The starting design is a nanobody modelled against a bacterial HicA family toxin, from a type II toxin-antitoxin system.

Target: MTRKAKLYAKARVNPRGLRFAEFVALVKAFGFAFDHQTGSHRIHKHATIGRIVNVQPASDGKAKAVQVRAFLAIIERYGLSLEDEG

Starting design: QVQLVESGGGSVQAGGSLRLSCVASGDIRRFHFVGWFRQAPGKEREGVAALDIRDGPKYYADSVKGRFTVSLDNAKNTVYLQMNSLKPEDTALYYCAAIELIPTGPKRYSIKDYWGQGTQVTVSA

In silico complex, binder last:
């Protein structure tokens, strides 16, 4: 669906402007599932490729740009597919 | 087979204007999003402006708001970046990029990213 594609485009062009909930939704749309939480660190894991993504809110309710960029690098490196809402 | 070709870069003095063009070789409506990115030597590439092919402009970096305008001409398969009140900090290699979603199954999509070769913008004090 176009909503998840819009989140991906937003993350690509403006990682600093991605809201925390938008980043969580996008991470899940690429096949990552919540694994565990330690404090503010929400660890998500991709069962097939074995990689993890740490997701934390920044103080302004946004995602952390460093984490968004790291996530996008994983998407590109492994060629992950976008799962649209079922 | 799809190519994005940037043009319109060059050298200008601070306060000047340039208009960048990004021409697509195929139908630009196959994309979902088209954007302008820039990269200065030794720095990470950053997004400058972007538009949704169907809904219009969706993003401007804070550093360019009020000075840059992104627009689409469907008939010419071209996305423009009008750059006004240019500053030396705007000096960079400017890239056009596009995103296409390719269906690979029920509710699954492969993402294809397209990049142009870049066009240099140099703003002298």
């Amino acid at each position: 669906m176009t909503r998840k594609a819009k989140l991906y485009a937003k993350a690509r062009v403006n990682p600093r402007g991605l809201r925390f909930a938008e980043f969580v939704a996008l991470v899940k749309a690429f096949g990552f599932a919540f694994d565990h939480q330690t404090g503010s660190h929400r660890i998500h894991k991709h069962a097939t490729i074995g990689r993890i993504v740490n997701v934390q809110p920044a103080s302004d309710g946004k995602a952390k740009a460093v984490q968004v960029r790291a996530f996008l690098a994983i998407i590109e490196r492994y060629g992950l597919s976008l799962e649209d809402e079922g | 087979q799809v190519q994005l070709v940037e043009s319109g870069g060059g050298s200008v003095q601070a306060g000047g204007s340039l208009r960048l063009s990004c021409v697509a070789s195929g139908d630009i409506r196959r994309f979902h999003f088209v954007g302008w990115f820039r990269q200065a030597p030794g720095k990470e590439r950053e997004g400058v402006a972007a538009l949704d092919i169907r809904d219009g402009p969706k993003y401007y970096a804070d550093s360019v708001k009020g000075r840059f305008t992104v627009s689409l001409d469907n008939a010419k398969n071209t996305v423009y970046l009008q750059m006004n009140s240019l500053k030396p900090e705007d000096t960079a290699l400017y890239y056009c990029a596009a995103i296409e979603l390719i269906p690979t199954g029920p509710k699954r999509y492969s993402i294809k990213d397209y990049w142009g070769q870049g066009t240099q913008v140099t703003v002298s004090a």

Numbering is sequential along each chain, not by an antibody scheme. The binder's Phe33, Phe37, Tyr59 and Ile99 lie against a target helix running through Tyr8, Ala9, Arg12 and Val13. Its long CDR3 loop also follows the target's tail, making backbone hydrogen bonds with Leu82 and Asp84.

All structures are predictions, and every outcome rests on a computed interface score untested by experiment. Each variant mutates the parent, the best design so far, and is compared with it.

## Variant 1

Problem: What happens when CDR3 takes isoleucine 99 to glutamate and arginine 108 to lysine?

Solution: Computed binding drops sharply, and no reliable pose emerges. In the parent, Ile99 rests on target Tyr8 and Ala9, and Arg108 on target Glu83. Burying a charge on that nonpolar helix patch is the likelier problem.

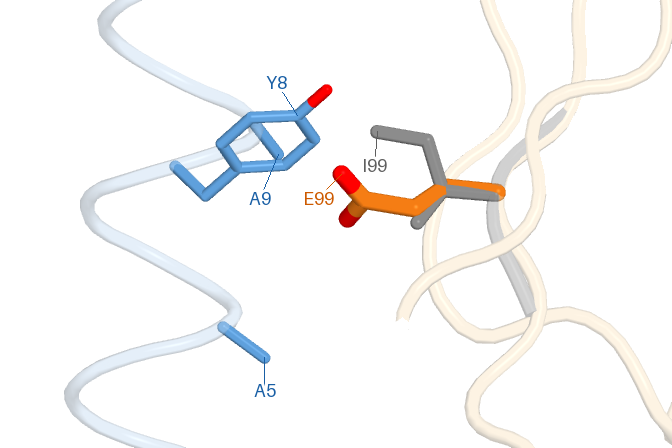
Isoleucine 99 to glutamate, overlaid on the parent's pose near Tyr8 and Ala9, with the old side chain gray, the new orange and the target blue. Here and below, any dashes link polar atoms that lie close in one sampled model; the text follows the consensus of the predictions, so the two can differ.

## Variant 2

Problem: How does CDR3 respond to leucine 101 to asparagine and lysine 107 to arginine?

Solution: The variant is far inferior by the score and cannot be placed with confidence. The parent's Leu101 covers target Ala5, while Lys107 pairs its backbone with target Asp84. Polar asparagine may suit an alanine surface poorly.

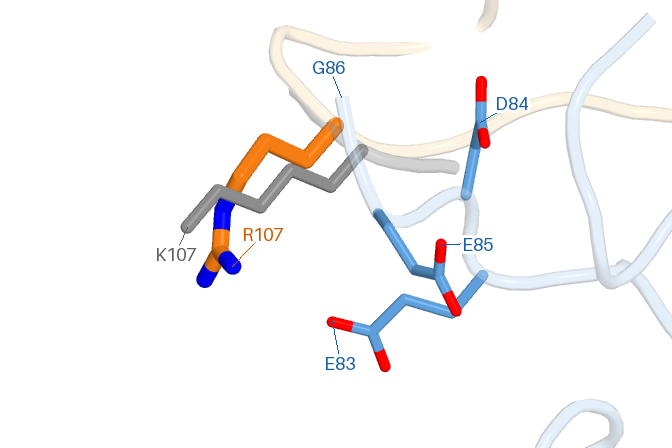
Lysine 107 to arginine, beside target Glu83, Asp84 and Glu85.

## Variant 3

Problem: What follows from arginine 108 to aspartate and tyrosine 109 to arginine, both in CDR3?

Solution: Computed binding goes up, and this becomes the parent. Arg109 keeps the backbone hydrogen bond to target Leu82, while Asp108 only grazes the tail. Elsewhere, binder Tyr60 and Asp62 gain hydrogen bonds to target Asn14, though some helix packing is lost. The benefit may come from this resettling.

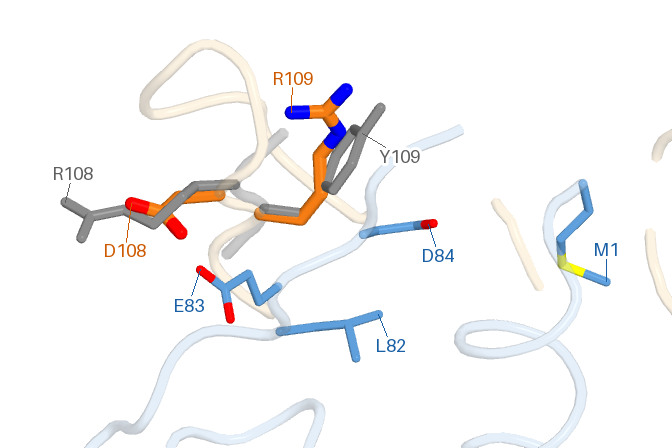
Arginine 108 to aspartate and tyrosine 109 to arginine, near target Leu82, Glu83 and Asp84.

## Variant 4

Problem: Where do phenylalanine 33 to aspartate in CDR1 and tyrosine 59 to phenylalanine in CDR2 lead?

Solution: Computed binding falls steeply, leaving no dependable pose. The parent's Phe33 covers target Met1, Ala5 and Ala9, and its Tyr59 covers Ala9, Lys10 and Val13. A carboxylate on nonpolar surface probably costs more than the lost hydroxyl.

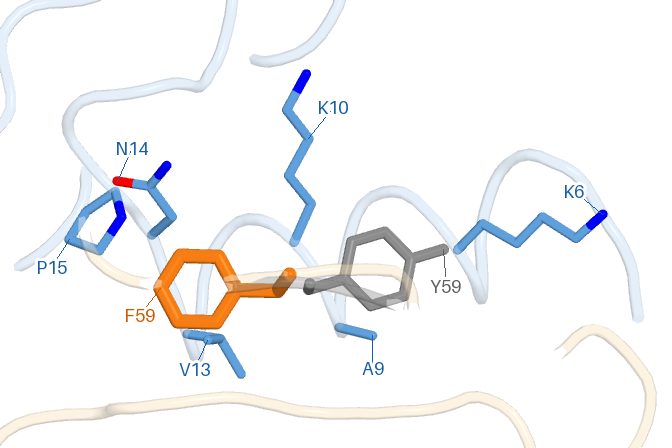
Tyrosine 59 to phenylalanine, overlaid on the parent's pose near target Ala9, Lys10 and Val13.

## Variant 5

Problem: What about phenylalanine 33 to leucine, aspartate 55 to tyrosine and arginine 109 to serine, one in each CDR?

Solution: By the score this is far inferior, and its placement is uncertain. The parent's Asp55 has no stable contact to lose, so suspicion falls on reshaping Phe33 against the target helix or shortening Arg109 beside target Leu82.

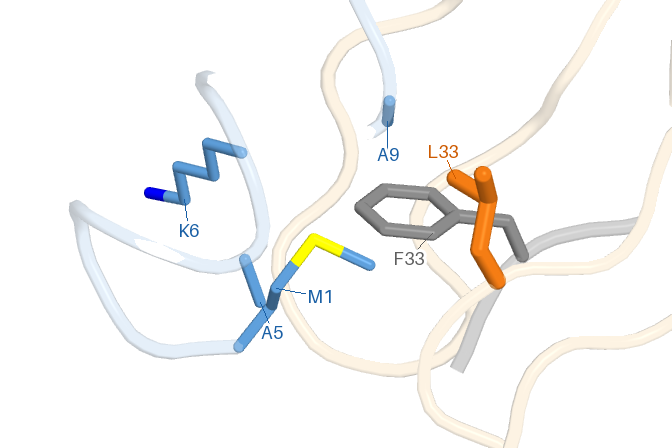
Phenylalanine 33 to leucine, facing target Met1, Ala5 and Ala9.

## Variant 6

Problem: How do lysine 107 to histidine and aspartate 108 to arginine affect CDR3?

Solution: The pair is superior by the score and is carried forward. His107 gives up lysine's salt bridge to target Glu85, but keeps the backbone pairing with Asp84 and adds a hydrogen bond to that residue's backbone. The restored Arg108 lies against target Ser81. A closer fit along the tail may outweigh the lost charge pair.

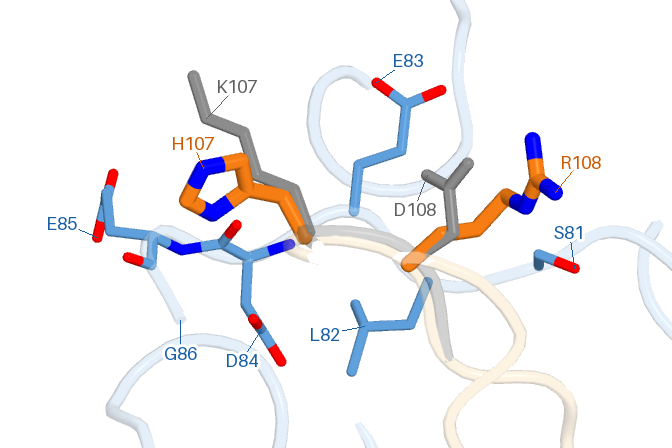
Lysine 107 to histidine and aspartate 108 to arginine, along target Ser81 to Glu85.

## Variant 7

Problem: What comes of histidine 32 to valine in CDR1 and tyrosine 59 to methionine in CDR2?

Solution: Computed binding goes down. Val32 loses histidine's contact with target Met1. Met59 still reaches target Ala9 and Lys10, but misses Val13 and cannot reproduce tyrosine's hydrogen bond to the Lys6 backbone. Either loss could matter.

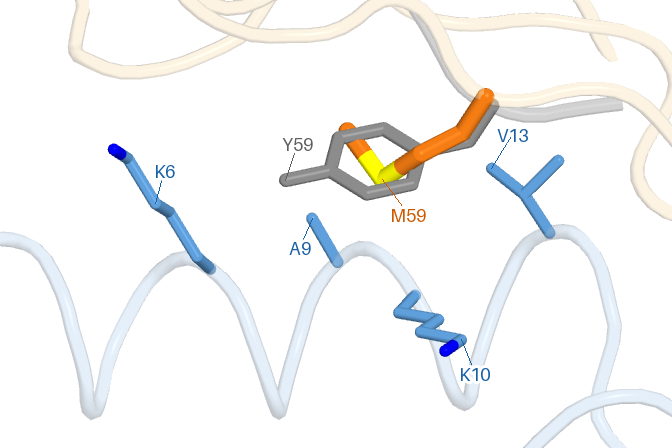
Tyrosine 59 to methionine, near target Lys6, Ala9, Lys10 and Val13.

## Variant 8

Problem: What is the effect of aspartate 52 to tyrosine in CDR2 and arginine 109 to isoleucine in CDR3?

Solution: The result is far inferior by the score, without a trustworthy pose. In the parent, Asp52 touches target Met1 and Arg109 bonds to Leu82 through the backbone. Tyrosine might crowd Met1, or branched isoleucine might disturb the pairing.

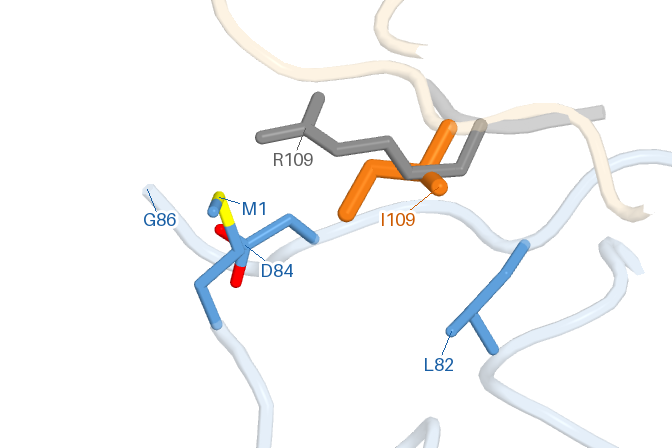
Arginine 109 to isoleucine, near target Met1, Leu82 and Asp84.

## Variant 9

Problem: How does CDR2's tyrosine 59 to arginine fare alongside CDR3's arginine 108 to tyrosine and isoleucine 111 to leucine?

Solution: Computed binding goes far down, and no pose is convincing. The mutations disturb Tyr59 on the target helix, Arg108 on target Ser81, and Ile111 on target Tyr8 and Phe30. Arginine near target Lys6 and Lys10 could add charge repulsion.

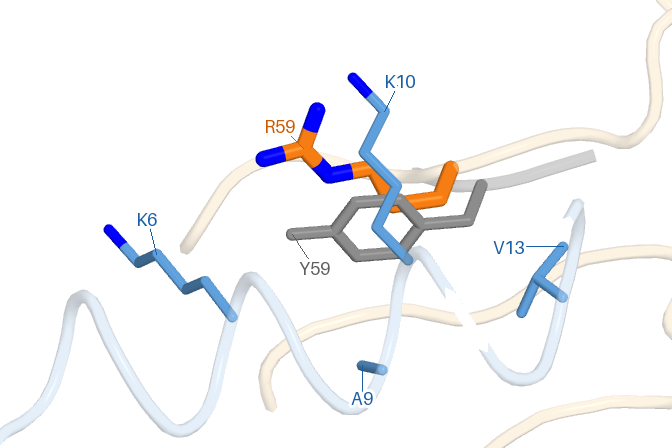
Tyrosine 59 to arginine, beside target Lys6, Ala9, Lys10 and Val13.

## Variant 10

Problem: What do isoleucine 111 to valine and aspartate 113 to arginine do in CDR3?

Solution: They make the design far inferior by the score. Val111 still contacts target Tyr8 and Phe30. Arg113 finds a hydrogen bond to target Tyr8 and touches Glu76, but aspartate's salt bridge to target Arg12 is gone. The charge reversal is the probable cause.

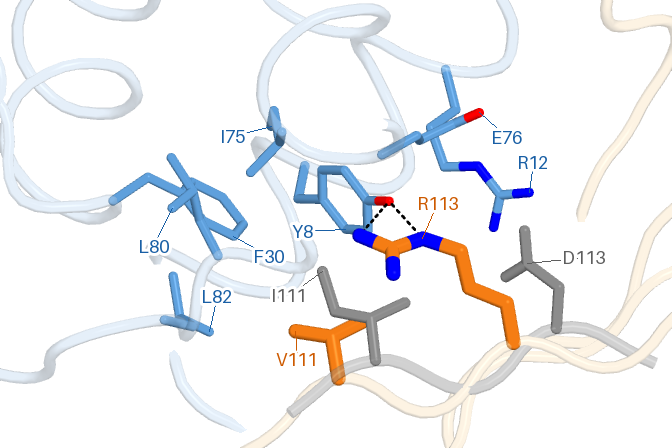
Isoleucine 111 to valine and aspartate 113 to arginine, near target Tyr8, Arg12, Phe30 and Glu76.

## Variant 11

Problem: How does CDR2 take alanine 50 to glutamate and tyrosine 59 to histidine?

Solution: Computed binding drops a long way, with no settled pose. The parent's Ala50 just brushes target Val13, so glutamate may push a charge against nonpolar surface. Histidine probably also covers less of the helix than Tyr59 does.

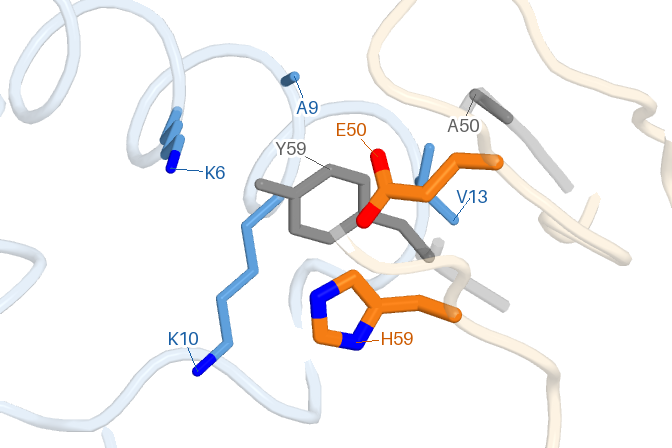
Alanine 50 to glutamate and tyrosine 59 to histidine, near target Ala9, Lys10 and Val13.

## Variant 12

Problem: What results from aspartate 52 to serine in CDR2, with arginine 109 to tyrosine and isoleucine 111 to proline in CDR3?

Solution: Computed binding rises, giving a new parent. Ser52 lets go of target Met1, which the restored Tyr109 now contacts while keeping the Leu82 backbone bond. Pro111 retains the packing on target Tyr8 and Phe30, and binder Thr104 gains a hydrogen bond to target Ser81. Proline may steady the loop, though its contribution is not isolated.

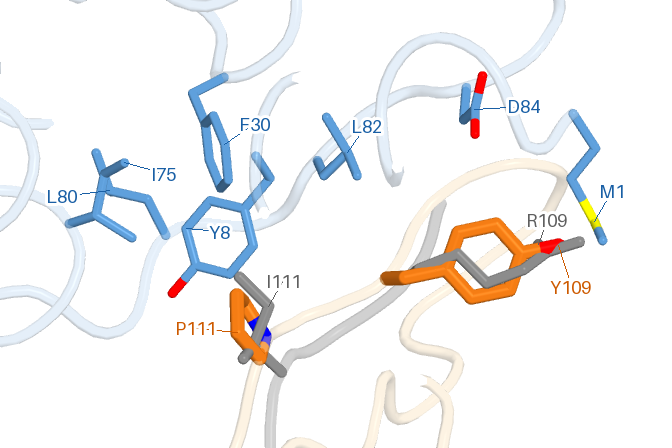
Arginine 109 to tyrosine and isoleucine 111 to proline, near target Met1, Tyr8, Phe30 and Leu82.

## Variant 13

Problem: What if CDR3 takes tyrosine 109 to serine, serine 110 to glycine and proline 111 to aspartate?

Solution: The variant is far inferior by the score, and its pose is unresolved. It removes the ring on target Met1 and the side chain bonding to the Leu80 backbone, and puts a charge where proline meets target Tyr8 and Phe30. Glycine may also loosen the loop.

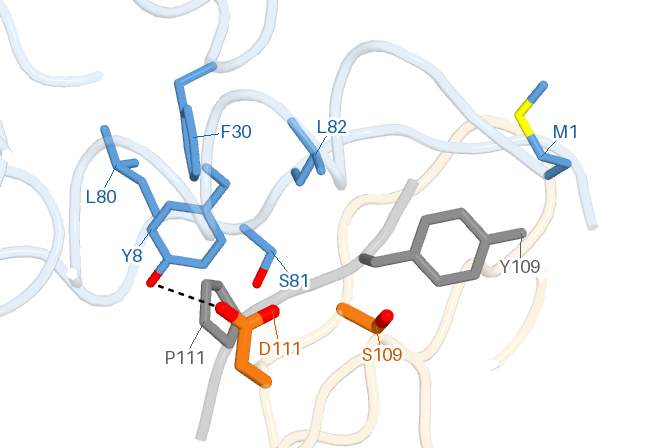
Tyrosine 109 to serine and proline 111 to aspartate, near target Met1, Tyr8, Phe30 and Leu82.

## Variant 14

Problem: Where do phenylalanine 33 to methionine in CDR1 and proline 57 to tryptophan in CDR2 leave the design?

Solution: Computed binding goes down heavily. Met33 keeps target Ala9 but trades Ala5 for Val13, and Trp57 leans on target Lys6, which proline only grazed. Binder Tyr59 loses target Ala9 and Lys10, suggesting that the nanobody has slipped along the helix.

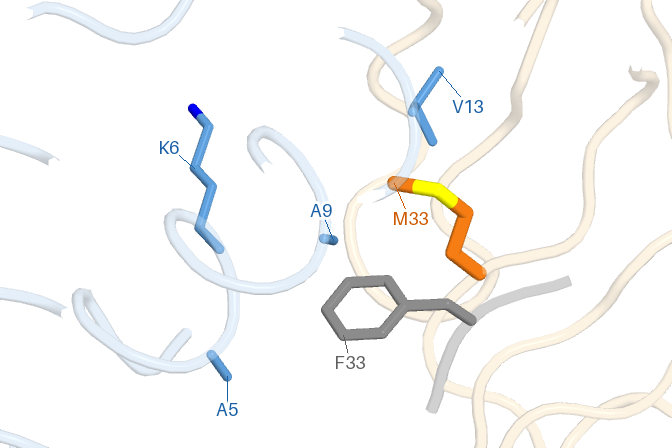
Phenylalanine 33 to methionine, near target Ala5, Ala9 and Val13.

## Variant 15

Problem: What happens with phenylalanine 33 to glutamine, aspartate 55 to tyrosine and arginine 108 to histidine, spread across the CDRs?

Solution: This is far inferior by the score. Gln33 hydrogen-bonds to the target's Ala9 backbone but leaves Ala5. Tyr55 loses the salt bridge to target Lys6, and His108 shifts from target Ser81 to Glu83. The new polar contact apparently cannot offset the losses.

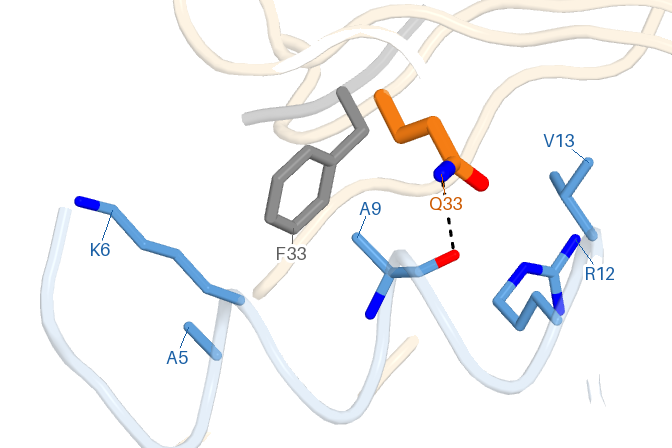
Phenylalanine 33 to glutamine, facing target Ala5 and Ala9.

## Variant 16

Problem: How do aspartate 55 to tryptophan in CDR2 and serine 110 to leucine in CDR3 perform?

Solution: They are superior by the score, and both pass into the parent. Trp55 gives up the salt bridge to target Lys6 and only skims Met1 and Lys6. Leu110 trades a hydrogen bond to the target's Leu80 backbone for packing on Gly79. Added nonpolar cover may help, but the contacts explain little.

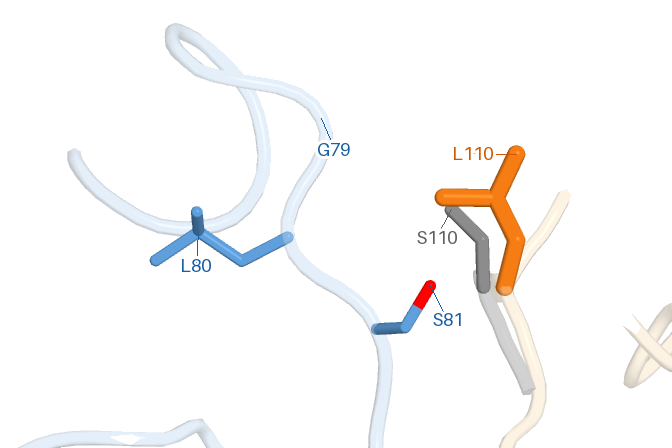
Serine 110 to leucine, beside target Gly79, Leu80 and Ser81.

## Variant 17

Problem: What follows from histidine 32 to leucine, tyrosine 59 to alanine and tyrosine 109 to isoleucine, one per CDR?

Solution: Computed binding plunges, and the binder has no reliable placement. The parent's His32 and Tyr109 both touch target Met1, while Tyr59 spans Ala9, Lys10 and Val13. Removing these rings probably strips too much packing.

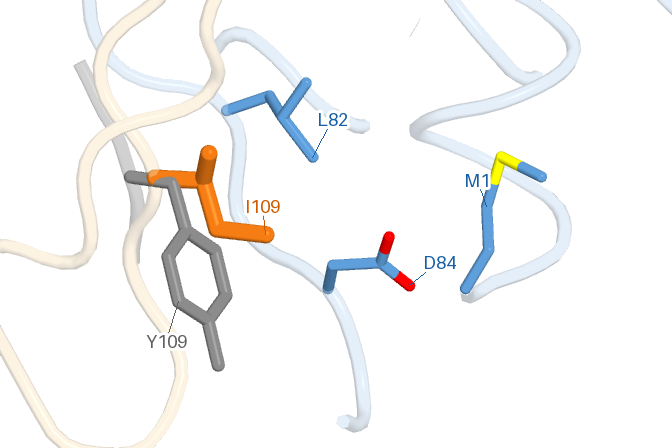
Tyrosine 109 to isoleucine, near target Met1, Leu82 and Asp84.

## Variant 18

Problem: What do phenylalanine 33 to isoleucine in CDR1 and threonine 104 to glutamine in CDR3 bring?

Solution: Computed binding is about level, so the parent stays. Ile33 holds target Ala9 but not Ala5, and Gln104 loses the hydrogen bond to target Ser81. Binder Leu101 replaces Ile99 on target Tyr8, and His107 adds packing on target Asp84, which may compensate.

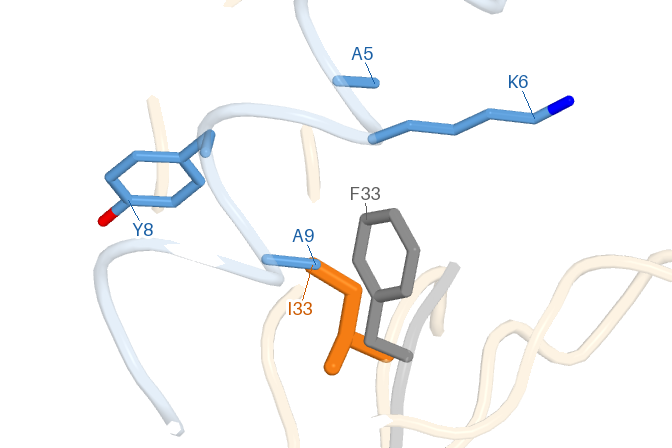
Phenylalanine 33 to isoleucine, near target Ala5, Tyr8 and Ala9.

## Variant 19

Problem: What about phenylalanine 33 to tyrosine in CDR1 and proline 111 to leucine in CDR3?

Solution: By the score, the pair is far inferior. Tyr33 keeps target Ala9 but loses Ala5, while Leu111 still meets target Tyr8 and Phe30. Binder Leu101, Thr104 and Leu110 lose their contacts with target Met1, Ser81 and Gly79, respectively, suggesting that CDR3 has shifted.

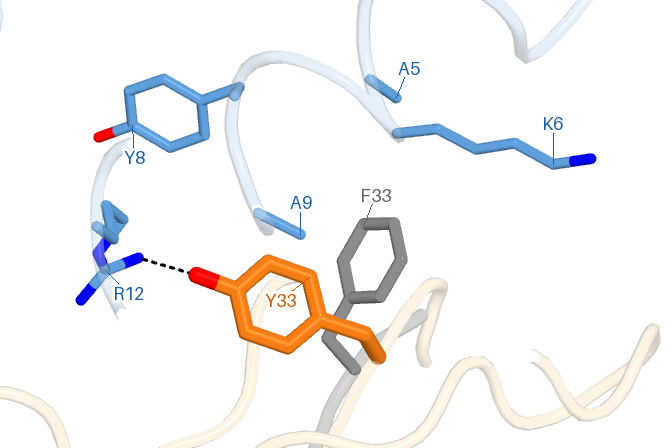
Phenylalanine 33 to tyrosine, near target Ala5, Tyr8 and Ala9.

## What the target wants

The best design is variant 16, far superior to the start by the score and with a confidently predicted interface. It differs from the start at Ser52, Trp55, His107, Leu110 and Pro111.

Final design: QVQLVESGGGSVQAGGSLRLSCVASGDIRRFHFVGWFRQAPGKEREGVAALSIRWGPKYYADSVKGRFTVSLDNAKNTVYLQMNSLKPEDTALYYCAAIELIPTGPHRYLPKDYWGQGTQVTVSA

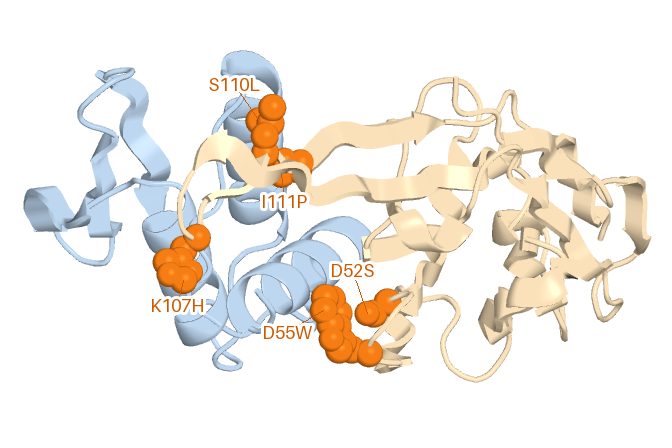
The final complex, with the target pale blue, the binder pale orange and side chains that differ from the start as orange spheres.

Because mutations always come in groups, preferences at single positions remain inferences. On the target helix, the predictions favor nonpolar cover: binder Phe33 over Ala5 and Ala9, Ile99 against Tyr8, and Tyr59 across Ala9, Lys10 and Val13. Isoleucine appears tolerable at 33, whereas every variant replacing Tyr59 is inferior. Binder Asp113 supplies a negative partner for target Arg12, and Tyr60 and Asp62 hydrogen-bond to target Asn14.

Along the target's tail, they favor backbone pairing from binder His107 to Asp84 and from Tyr109 to Leu82, with arginine also workable at 109. Beside these, binder Leu110 covers target Gly79, and compact, nonpolar Pro111 meets target Tyr8 and Phe30.

The predictions argue against acidic side chains at binder positions 33, 50, 99 and 111, a positive charge at 113, serine or isoleucine at 109, and leucine at 111.